The target is a DUF1330 domain-containing protein from Ktedonobacterales.

Target sequence: MAAYLVFDVEKITDVEMMMEYRRLAAPTLKEYGVKFLVEGGGPYEVIEGERPTQGLVILQFEDTDHFRRWFNSSEYQEARKLRLRSSTAQVILIEGQ

Starting binder sequence: EEPLSEGERRIFDDIVREFRKALGEAKREGVFDSPDRREKLEALIEKYMLKAEYRIAALLPEEEEERAYRLLLRIVRRLKRITEEAVAEHQ

The predicted pose of the binder on its target:
Amino acid sequence: MAAYLVFDVEKITDVEMMMEYRRLAAPTLKEYGVKFLVEGGGPYEVIEGERPTQGLVILQFEDTDHFRRWFNSSEYQEARKLRLRSSTAQVILIEGQ
Amino acid sequence: EEPLSEGERRIFDDIVREFRKALGEAKREGVFDSPDRREKLEALIEKYMLKAEYRIAALLPEEEEERAYRLLLRIVRRLKRITEEAVAEHQ
């Protein structure tokens, strides 16, 4: 079953470090064959609700094991340190049908 | 620091001008006095970073990826400096 990682950015505290995070994270996504369903930075509209958001990223994996292999890779984990220091986000893994 | 081409300078100058206008609007709307000022101003910087990135991608080919990144970084640092100066003047 496909798995989806939803990255809901709450706030950004360091745009420059986020730029470096994206630069380091992008090759890990390519290496592991991870597909973007929704790239960050695109337009969005809140239809209903008041929860603040700075945008969403949605990644698609073949399954949860595929997600775990990428997420736990040393290359991604090093990049992730920059993301954690430069922003806050809700990061949610969802199994598809 | 490497010199900017005419097209790169135009992107730089346009983004800075647009950002200054947006920053002025944010100030008038009370963002500079809000408890989440830092987060809102960083979000504004990111918004204009993404606009710059799009325009740079239309100007520079893929093989100029490192040059494009350096230009984008120069723009972001300039937006940060503009923001810091504006906040300091507000206080």
């Amino acid at each position: 079953m496909a798995a989806y990682l939803v990255f809901d950015v709450e706030k950004i505290t360091d745009v420059e470090m986020m730029m470096e995070y994206r630069r380091l994270a992008a090759p890990t996504l390519k290496e592991y064959g991870v597909k973007f369903l929704v790239e960050g930075g695109g337009p969005y509209e809140v239809i209903e609700g008041e929860r603040p958001t700075q945008g969403l990223v949605i990644l698609q994996f073949e399954d949860t094991d595929h997600f775990r292999r990428w997420f736990n890779s040393s290359e991604y984990q090093e990049a992730r340190k920059l993301r954690l220091r430069s922003s806050t986000a809700q990061v949610i893994l969802i199994e598809g049908q | 620091e490497e010199p900017l081409s005419e097209g790169e300078r135009r992107i730089f100058d346009d983004i800075v001008r647009e950002f200054r206008k947006a920053l002025g609007e944010a100030k008038r709307e009370g963002v500079f006095d809000s408890p989440d000022r830092r987060e809102k101003l960083e979000a504004l910087i990111e918004k204009y970073m993404l606009k710059a990135e799009y325009r740079i991608a239309a100007l520079l080919p893929e093989e100029e990826e490192e040059r494009a990144y350096r230009l984008l970084l120069r723009i972001v640092r300039r937006l940060k400096r503009i923001t810091e100066e504006a906040v300091a003047e507000h206080q």

All structures and binding effects described here are computed predictions, which only experiments could confirm.

## Design 1: E42W

E42W, in the binder's second helix, is predicted to impair binding relative to the starting design. The original glutamate rests against target Ile12 and Thr13 and forms a hydrogen bond to the backbone of target Val15. The tryptophan cannot be placed reliably, so its contacts are unknown, although its large ring may be hard to accommodate here. The starting design remains the running best.

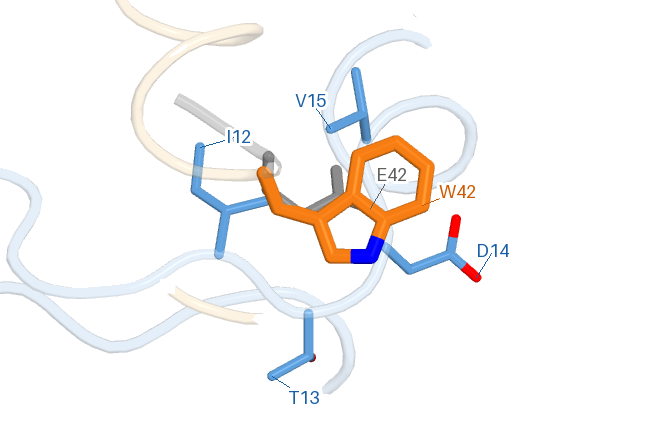
E42W is shown beside target Ile12, Thr13, Asp14 and Val15, with the old side chain gray, the new one orange and the target's residues blue. The close-ups each come from a single predicted structure, whose polar contacts are dashed; some don't hold up in repeat predictions, and the text doesn't count them.

## Design 2: Y69W

With Y69W, in the third helix, the design ranks about level with the running best. Binder Tyr69 lies against target Met19 and Arg23 and hydrogen-bonds to target Glu20. Tryptophan keeps the packing but loses the hydrogen bond, and elsewhere binder Glu39 no longer leans on target Lys11. The broader ring may compensate for these losses. Tyrosine is retained.

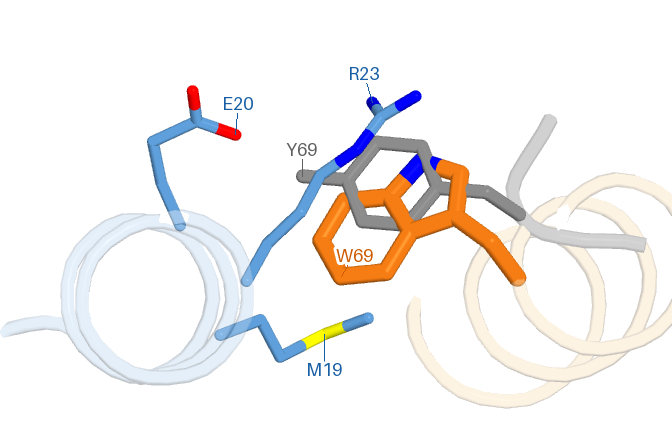
Y69W is shown with target Met19, Glu20 and Arg23.

## Design 3: Y69R

Y69R, at the same position, comes out behind in the prediction. Whereas tyrosine has a defined place against target Met19, Glu20 and Arg23, the arginine's position is uncertain. Since tryptophan is tolerated, this patch probably prefers an aromatic ring to a flexible, positively charged chain, which target Arg23 might also repel. The mutation is dropped.

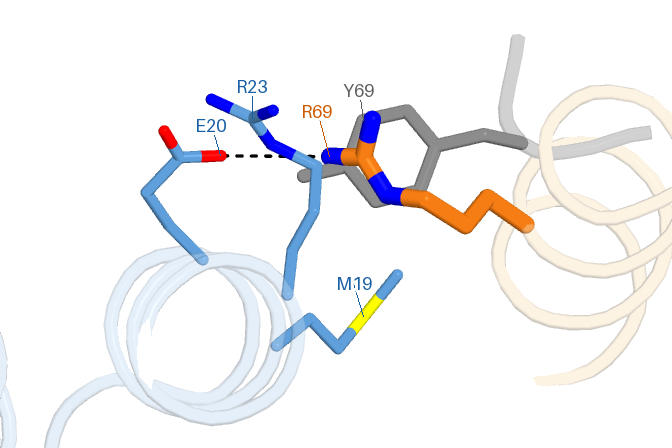
Y69R appears alongside target Met19, Glu20 and Arg23.

## Design 4: M49V

M49V, in the second helix, is predicted to improve binding greatly. Both methionine and valine touch target Val15 and Met19, so the changes in contact lie with their neighbors. Binder Glu46 gains a salt bridge to target Arg22, binder Leu50 settles against the same arginine, and binder Tyr54 reaches target Glu39, while binder Leu73 parts from target Glu16.

A plausible reading is that the compact valine supplies the hydrophobic contact while letting the surrounding helix seat better. This design becomes the running best.

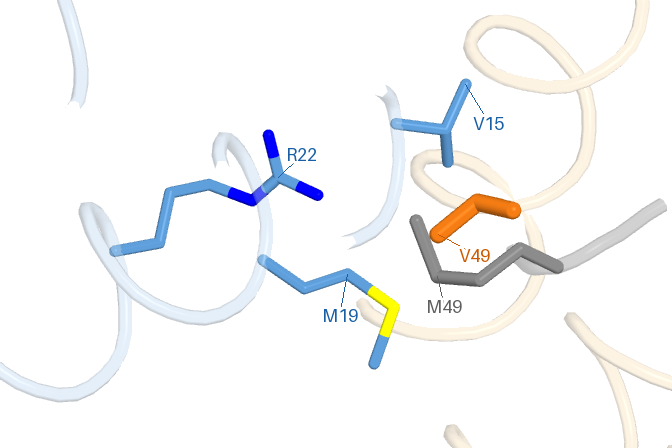
M49V is shown with target Val15, Met19 and Arg22.

## Design 5: E39Q

Adding E39Q, earlier in the second helix, leaves predicted binding essentially unchanged. In the running best, binder Glu39 lies along target Lys11, and the similarly shaped but neutral glutamine does the same. The negative charge therefore seems to contribute little in this setting. Glutamate stays.

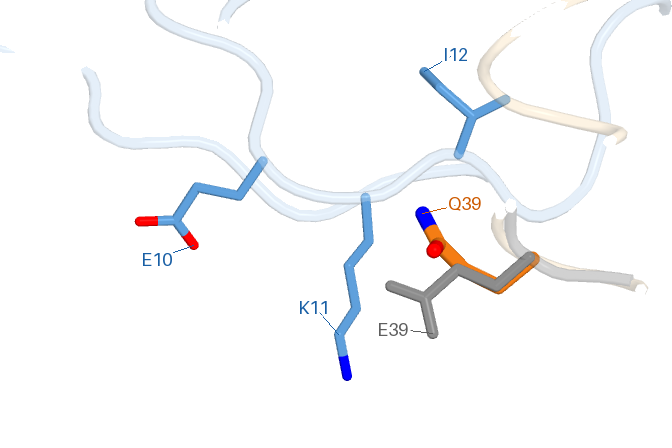
E39Q is drawn next to target Glu10, Lys11 and Ile12.

## Design 6: E46Y

The design carrying E46Y, in the middle of the second helix, ranks higher than the running best. Glutamate touches target Ile12 and pairs with target Arg22. Tyrosine gives up that salt bridge but nestles among target Val9, Ile12, Val15, Met18, Met19 and Gln54. Binder Lys47 also meets target Gln54, binder Val76 shifts from target Met19 to Val15, and binder Leu73 leaves target Met19.

Covering this largely hydrophobic patch with an aromatic ring is apparently worth more than the charge pair it replaces. The running best is now M49V+E46Y.

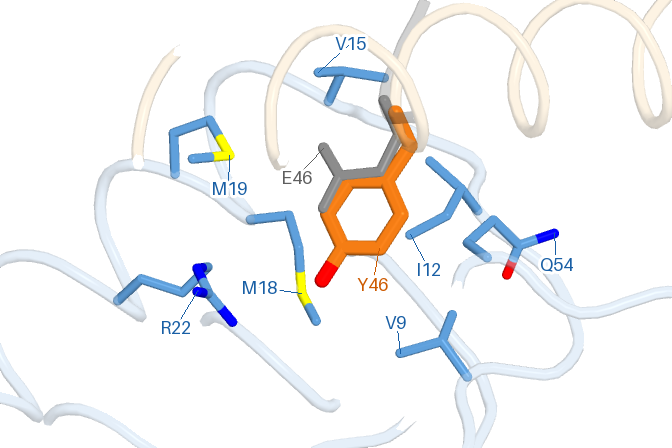
E46Y is shown among target Val9, Ile12, Val15, Met18, Met19, Arg22 and Gln54.

## Design 7: I45Y

I45Y, at the adjacent helix position, comes out far behind in the prediction. Like isoleucine, the tyrosine contacts target Val15, and its extra bulk finds no new partner. Meanwhile, binder Tyr46 loses target Val9 and Met19, and binder Lys47 loses target Gln54. The added ring may disturb the fit of its neighbors, and isoleucine is kept.

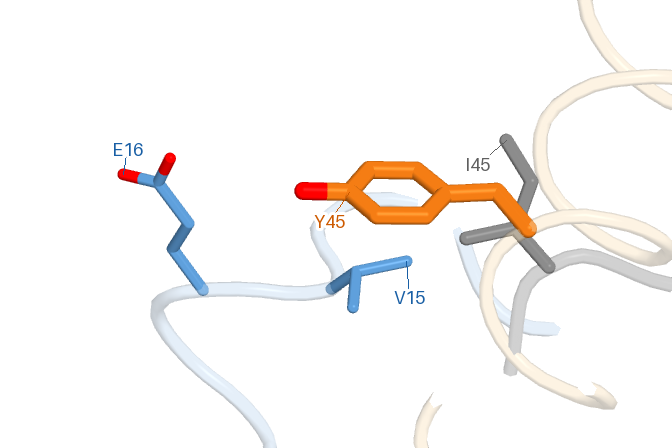
I45Y appears with target Val15 and Glu16.

## Design 8: L50T

With L50T, further along the second helix, the design is expected to be a much weaker binder. Leucine presses against target Arg22, whereas the shorter, more polar threonine only grazes target Arg22 and Gly41. Binder Tyr46, Lys47 and Tyr54 also lose their respective contacts with target Val9, Gln54 and Glu39.

A new hydrogen bond from binder Tyr46 to target Arg22 and a contact between binder Leu73 and target Glu16 evidently do not compensate. Position 50 seems to need enough nonpolar reach to cover the arginine's hydrocarbon stem. Leucine stays.

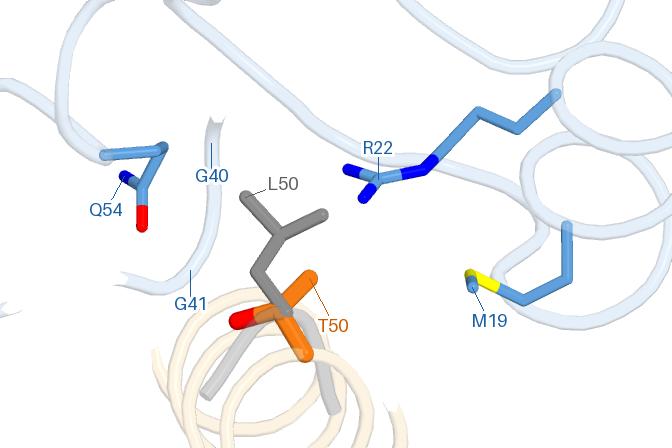
L50T is shown with target Met19, Arg22, Gly40, Gly41 and Gln54.

## Design 9: Y54L

Y54L, late in the second helix, makes no appreciable difference to the ranking. Tyrosine lies across the target loop at Glu39, Gly41, Gly42 and Pro43, while leucine merely brushes the stretch from Glu39 to Gly42. Binder Leu50 gains target Gly41 and binder Leu73 gains target Glu16, but binder Tyr46 and Lys47 lose target Val9 and Gln54, respectively. These changes may roughly cancel, and the mutation is not carried forward.

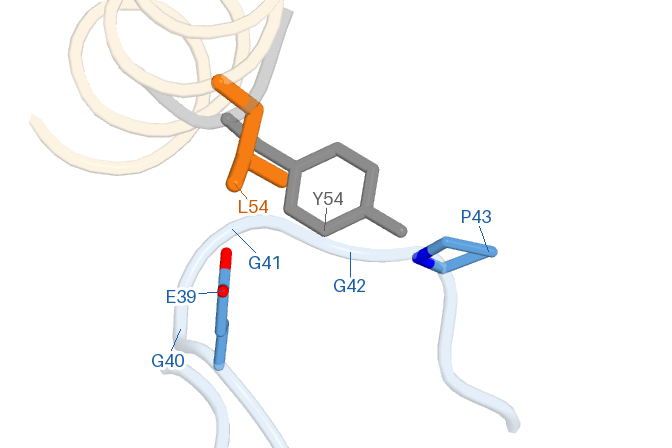
Y54L is drawn beside target residues Glu39 through Pro43.

## Design 10: Y54V

Y54V puts a still smaller side chain at that position and comes out about even with the running best. Of the tyrosine's contacts with the target loop, valine keeps only Gly41, and the shifts elsewhere match those seen with leucine. Together, the two designs suggest that the ring's broad contact with this glycine-rich loop is dispensable. With nothing gained, tyrosine remains.

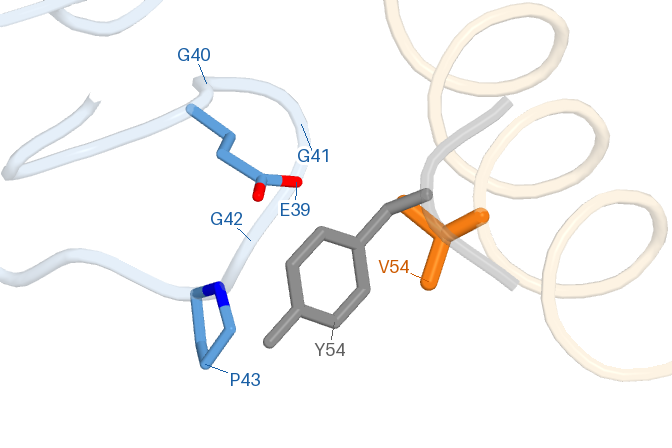
Y54V is shown with target Glu39, Gly40, Gly41, Gly42 and Pro43.

## Design 11: L50F

The L50F design ranks lower than the running best. Phenylalanine keeps leucine's contact with target Arg22 and extends to target Gly40, Gly41, Gln54 and Val57. However, binder Tyr46 loses target Val9 and Met19, binder Tyr54 loses target Glu39, and binder Lys47 comes close to the like charge of target Arg51.

The larger ring appears to win its own contacts at the expense of the surrounding interface, so a side chain that touches more does not necessarily help more. Leucine is retained.

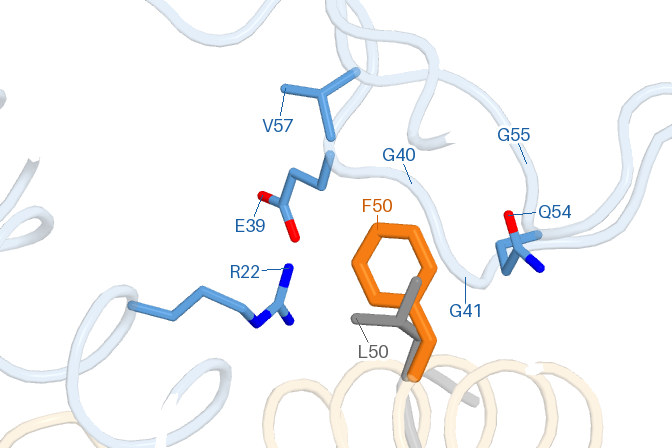
L50F appears among target Arg22, Gly40, Gly41, Gln54 and Val57.

## Design 12: E39Y

E39Y is predicted to impair binding. The new tyrosine rests on target Lys11, just as glutamate and glutamine do, while further along the helix binder Tyr54 loses touch with the target's own Glu39. These contacts do not clearly explain the result, and loss of charge alone is an unlikely cause because glutamine is tolerated. The running best is unchanged.

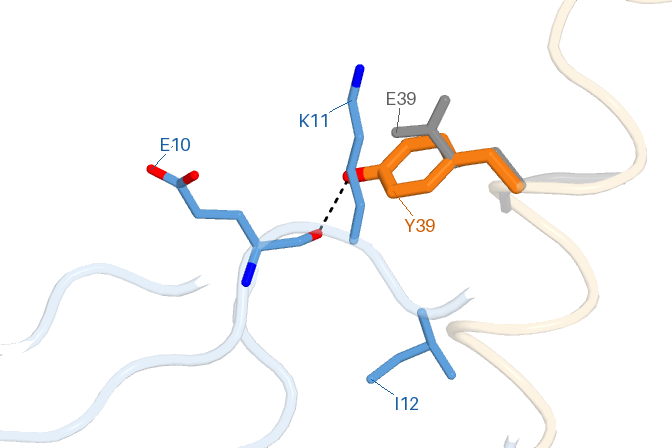
E39Y is shown next to target Glu10, Lys11 and Ile12.

## Design 13: A43S

A43S adds a hydroxyl group on the second helix, and the design comes out behind in the prediction. Alanine only skims target Gln54, whereas serine hydrogen-bonds to the backbone of target Ile12. Binder Glu42 gains contact with target Thr13 and Val15, but binder Tyr46 exchanges target Val9 and Gln54 for Arg22, and binder Lys47 also loses target Gln54.

The new hydrogen bond may not repay the cost of stripping water from the hydroxyl and altering the tyrosine's packing. Alanine stays.

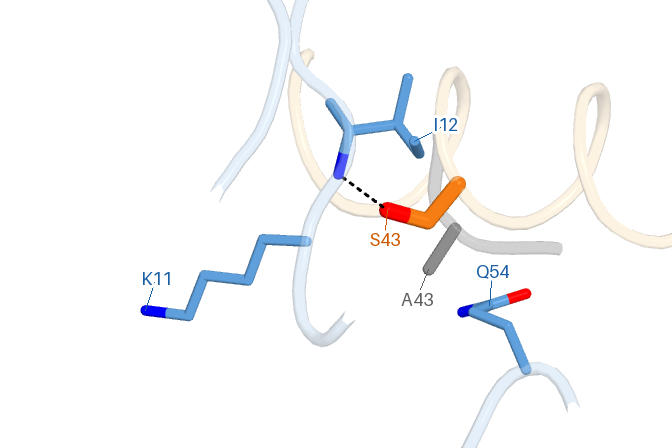
A43S is drawn with target Lys11, Ile12 and Gln54.

## Design 14: L50Q

With L50Q, the design ranks far lower. Glutamine replaces leucine's packing against target Arg22 with glancing contacts to target Arg22, Gly40, Gly41 and Gln54. Binder Tyr46 gains a hydrogen bond to target Arg22 but loses target Met19 and Gln54, while binder Val76 regains target Met19.

Both polar replacements at position 50 carry a large penalty despite their different lengths, and phenylalanine carries a smaller one. This suggests that hydrophobic character matters most here, followed by size. Leucine is again kept.

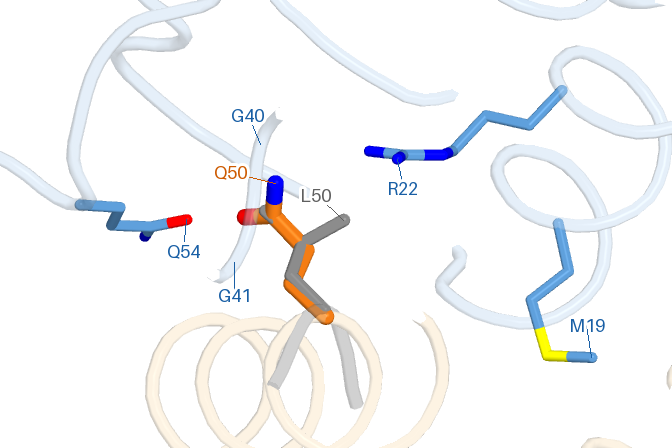
L50Q is shown beside target Met19, Arg22, Gly40, Gly41 and Gln54.

## Design 15: E42L

The E42L design is expected to be a stronger binder than the running best. At this stage binder Glu42 lies against target Ile12 alone, whereas leucine covers both Ile12 and Thr13, with no changes elsewhere. A medium-sized nonpolar side chain probably suits the carbon-rich surfaces of these residues. Tryptophan may simply be too large, although it is evaluated only in the starting background. The running best becomes M49V+E46Y+E42L.

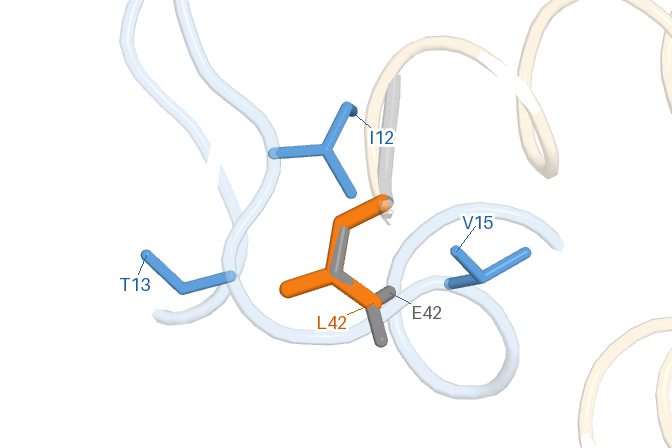
E42L appears with target Ile12, Thr13 and Val15.

## Design 16: K51Q

K51Q, in the second helix, is predicted to leave binding about the same. Lysine and glutamine both make only marginal contact with target Gly41, so the position probably lies too far toward the rim for this change of charge to matter. Lysine is retained.

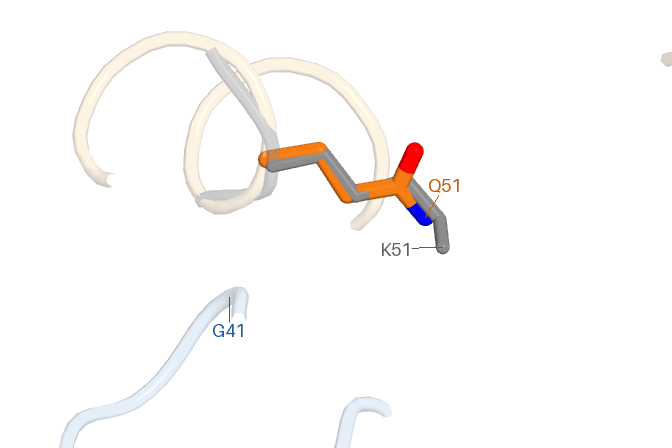
K51Q is shown near target Gly41.

## What the predictions favor

The best design overall is M49V+E46Y+E42L, which ranks far higher than the start and has a confidently modelled interface.

Final binder sequence: EEPLSEGERRIFDDIVREFRKALGEAKREGVFDSPDRREKLLALIYKYVLKAEYRIAALLPEEEEERAYRLLLRIVRRLKRITEEAVAEHQ

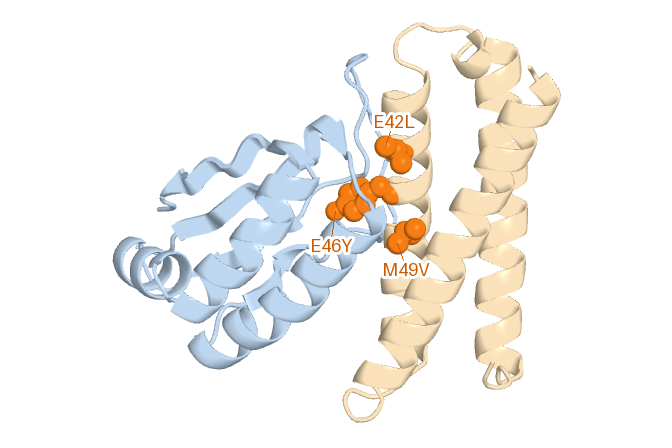
The final complex is shown with the target pale blue, the binder pale orange and the side chains changed by E42L, E46Y and M49V as orange spheres.

The predictions favor a closely fitted hydrophobic face on the binder's second helix. At its center, tyrosine at position 46 covers target Val9, Ile12, Val15, Met18, Met19 and Gln54. Around it, aliphatic side chains of modest size do best: binder Leu42 on target Ile12 and Thr13, binder Ile45 on target Val15, binder Val49 on target Met19, and binder Leu50 on target Arg22.

On the third helix, they favor an aromatic ring at position 69, against target Met19 and Arg23. Modelled salt bridges also join binder Glu53 to target Arg22, binder Glu62 to target Lys30, and binder Arg77 and Lys80 to target Glu16, although no design tests their individual value. The binder's periphery is more forgiving, accepting glutamine at 39 or 51 and leucine or valine at 54.

The predictions argue most strongly against polar residues at binder position 50 and tyrosine at 45. They also disfavor the aromatic replacements tried at 39, 42 and 50, serine at 43, and arginine at 69. Against this target, an extra contact or hydrogen bond is best judged together with its effect on the neighboring packing.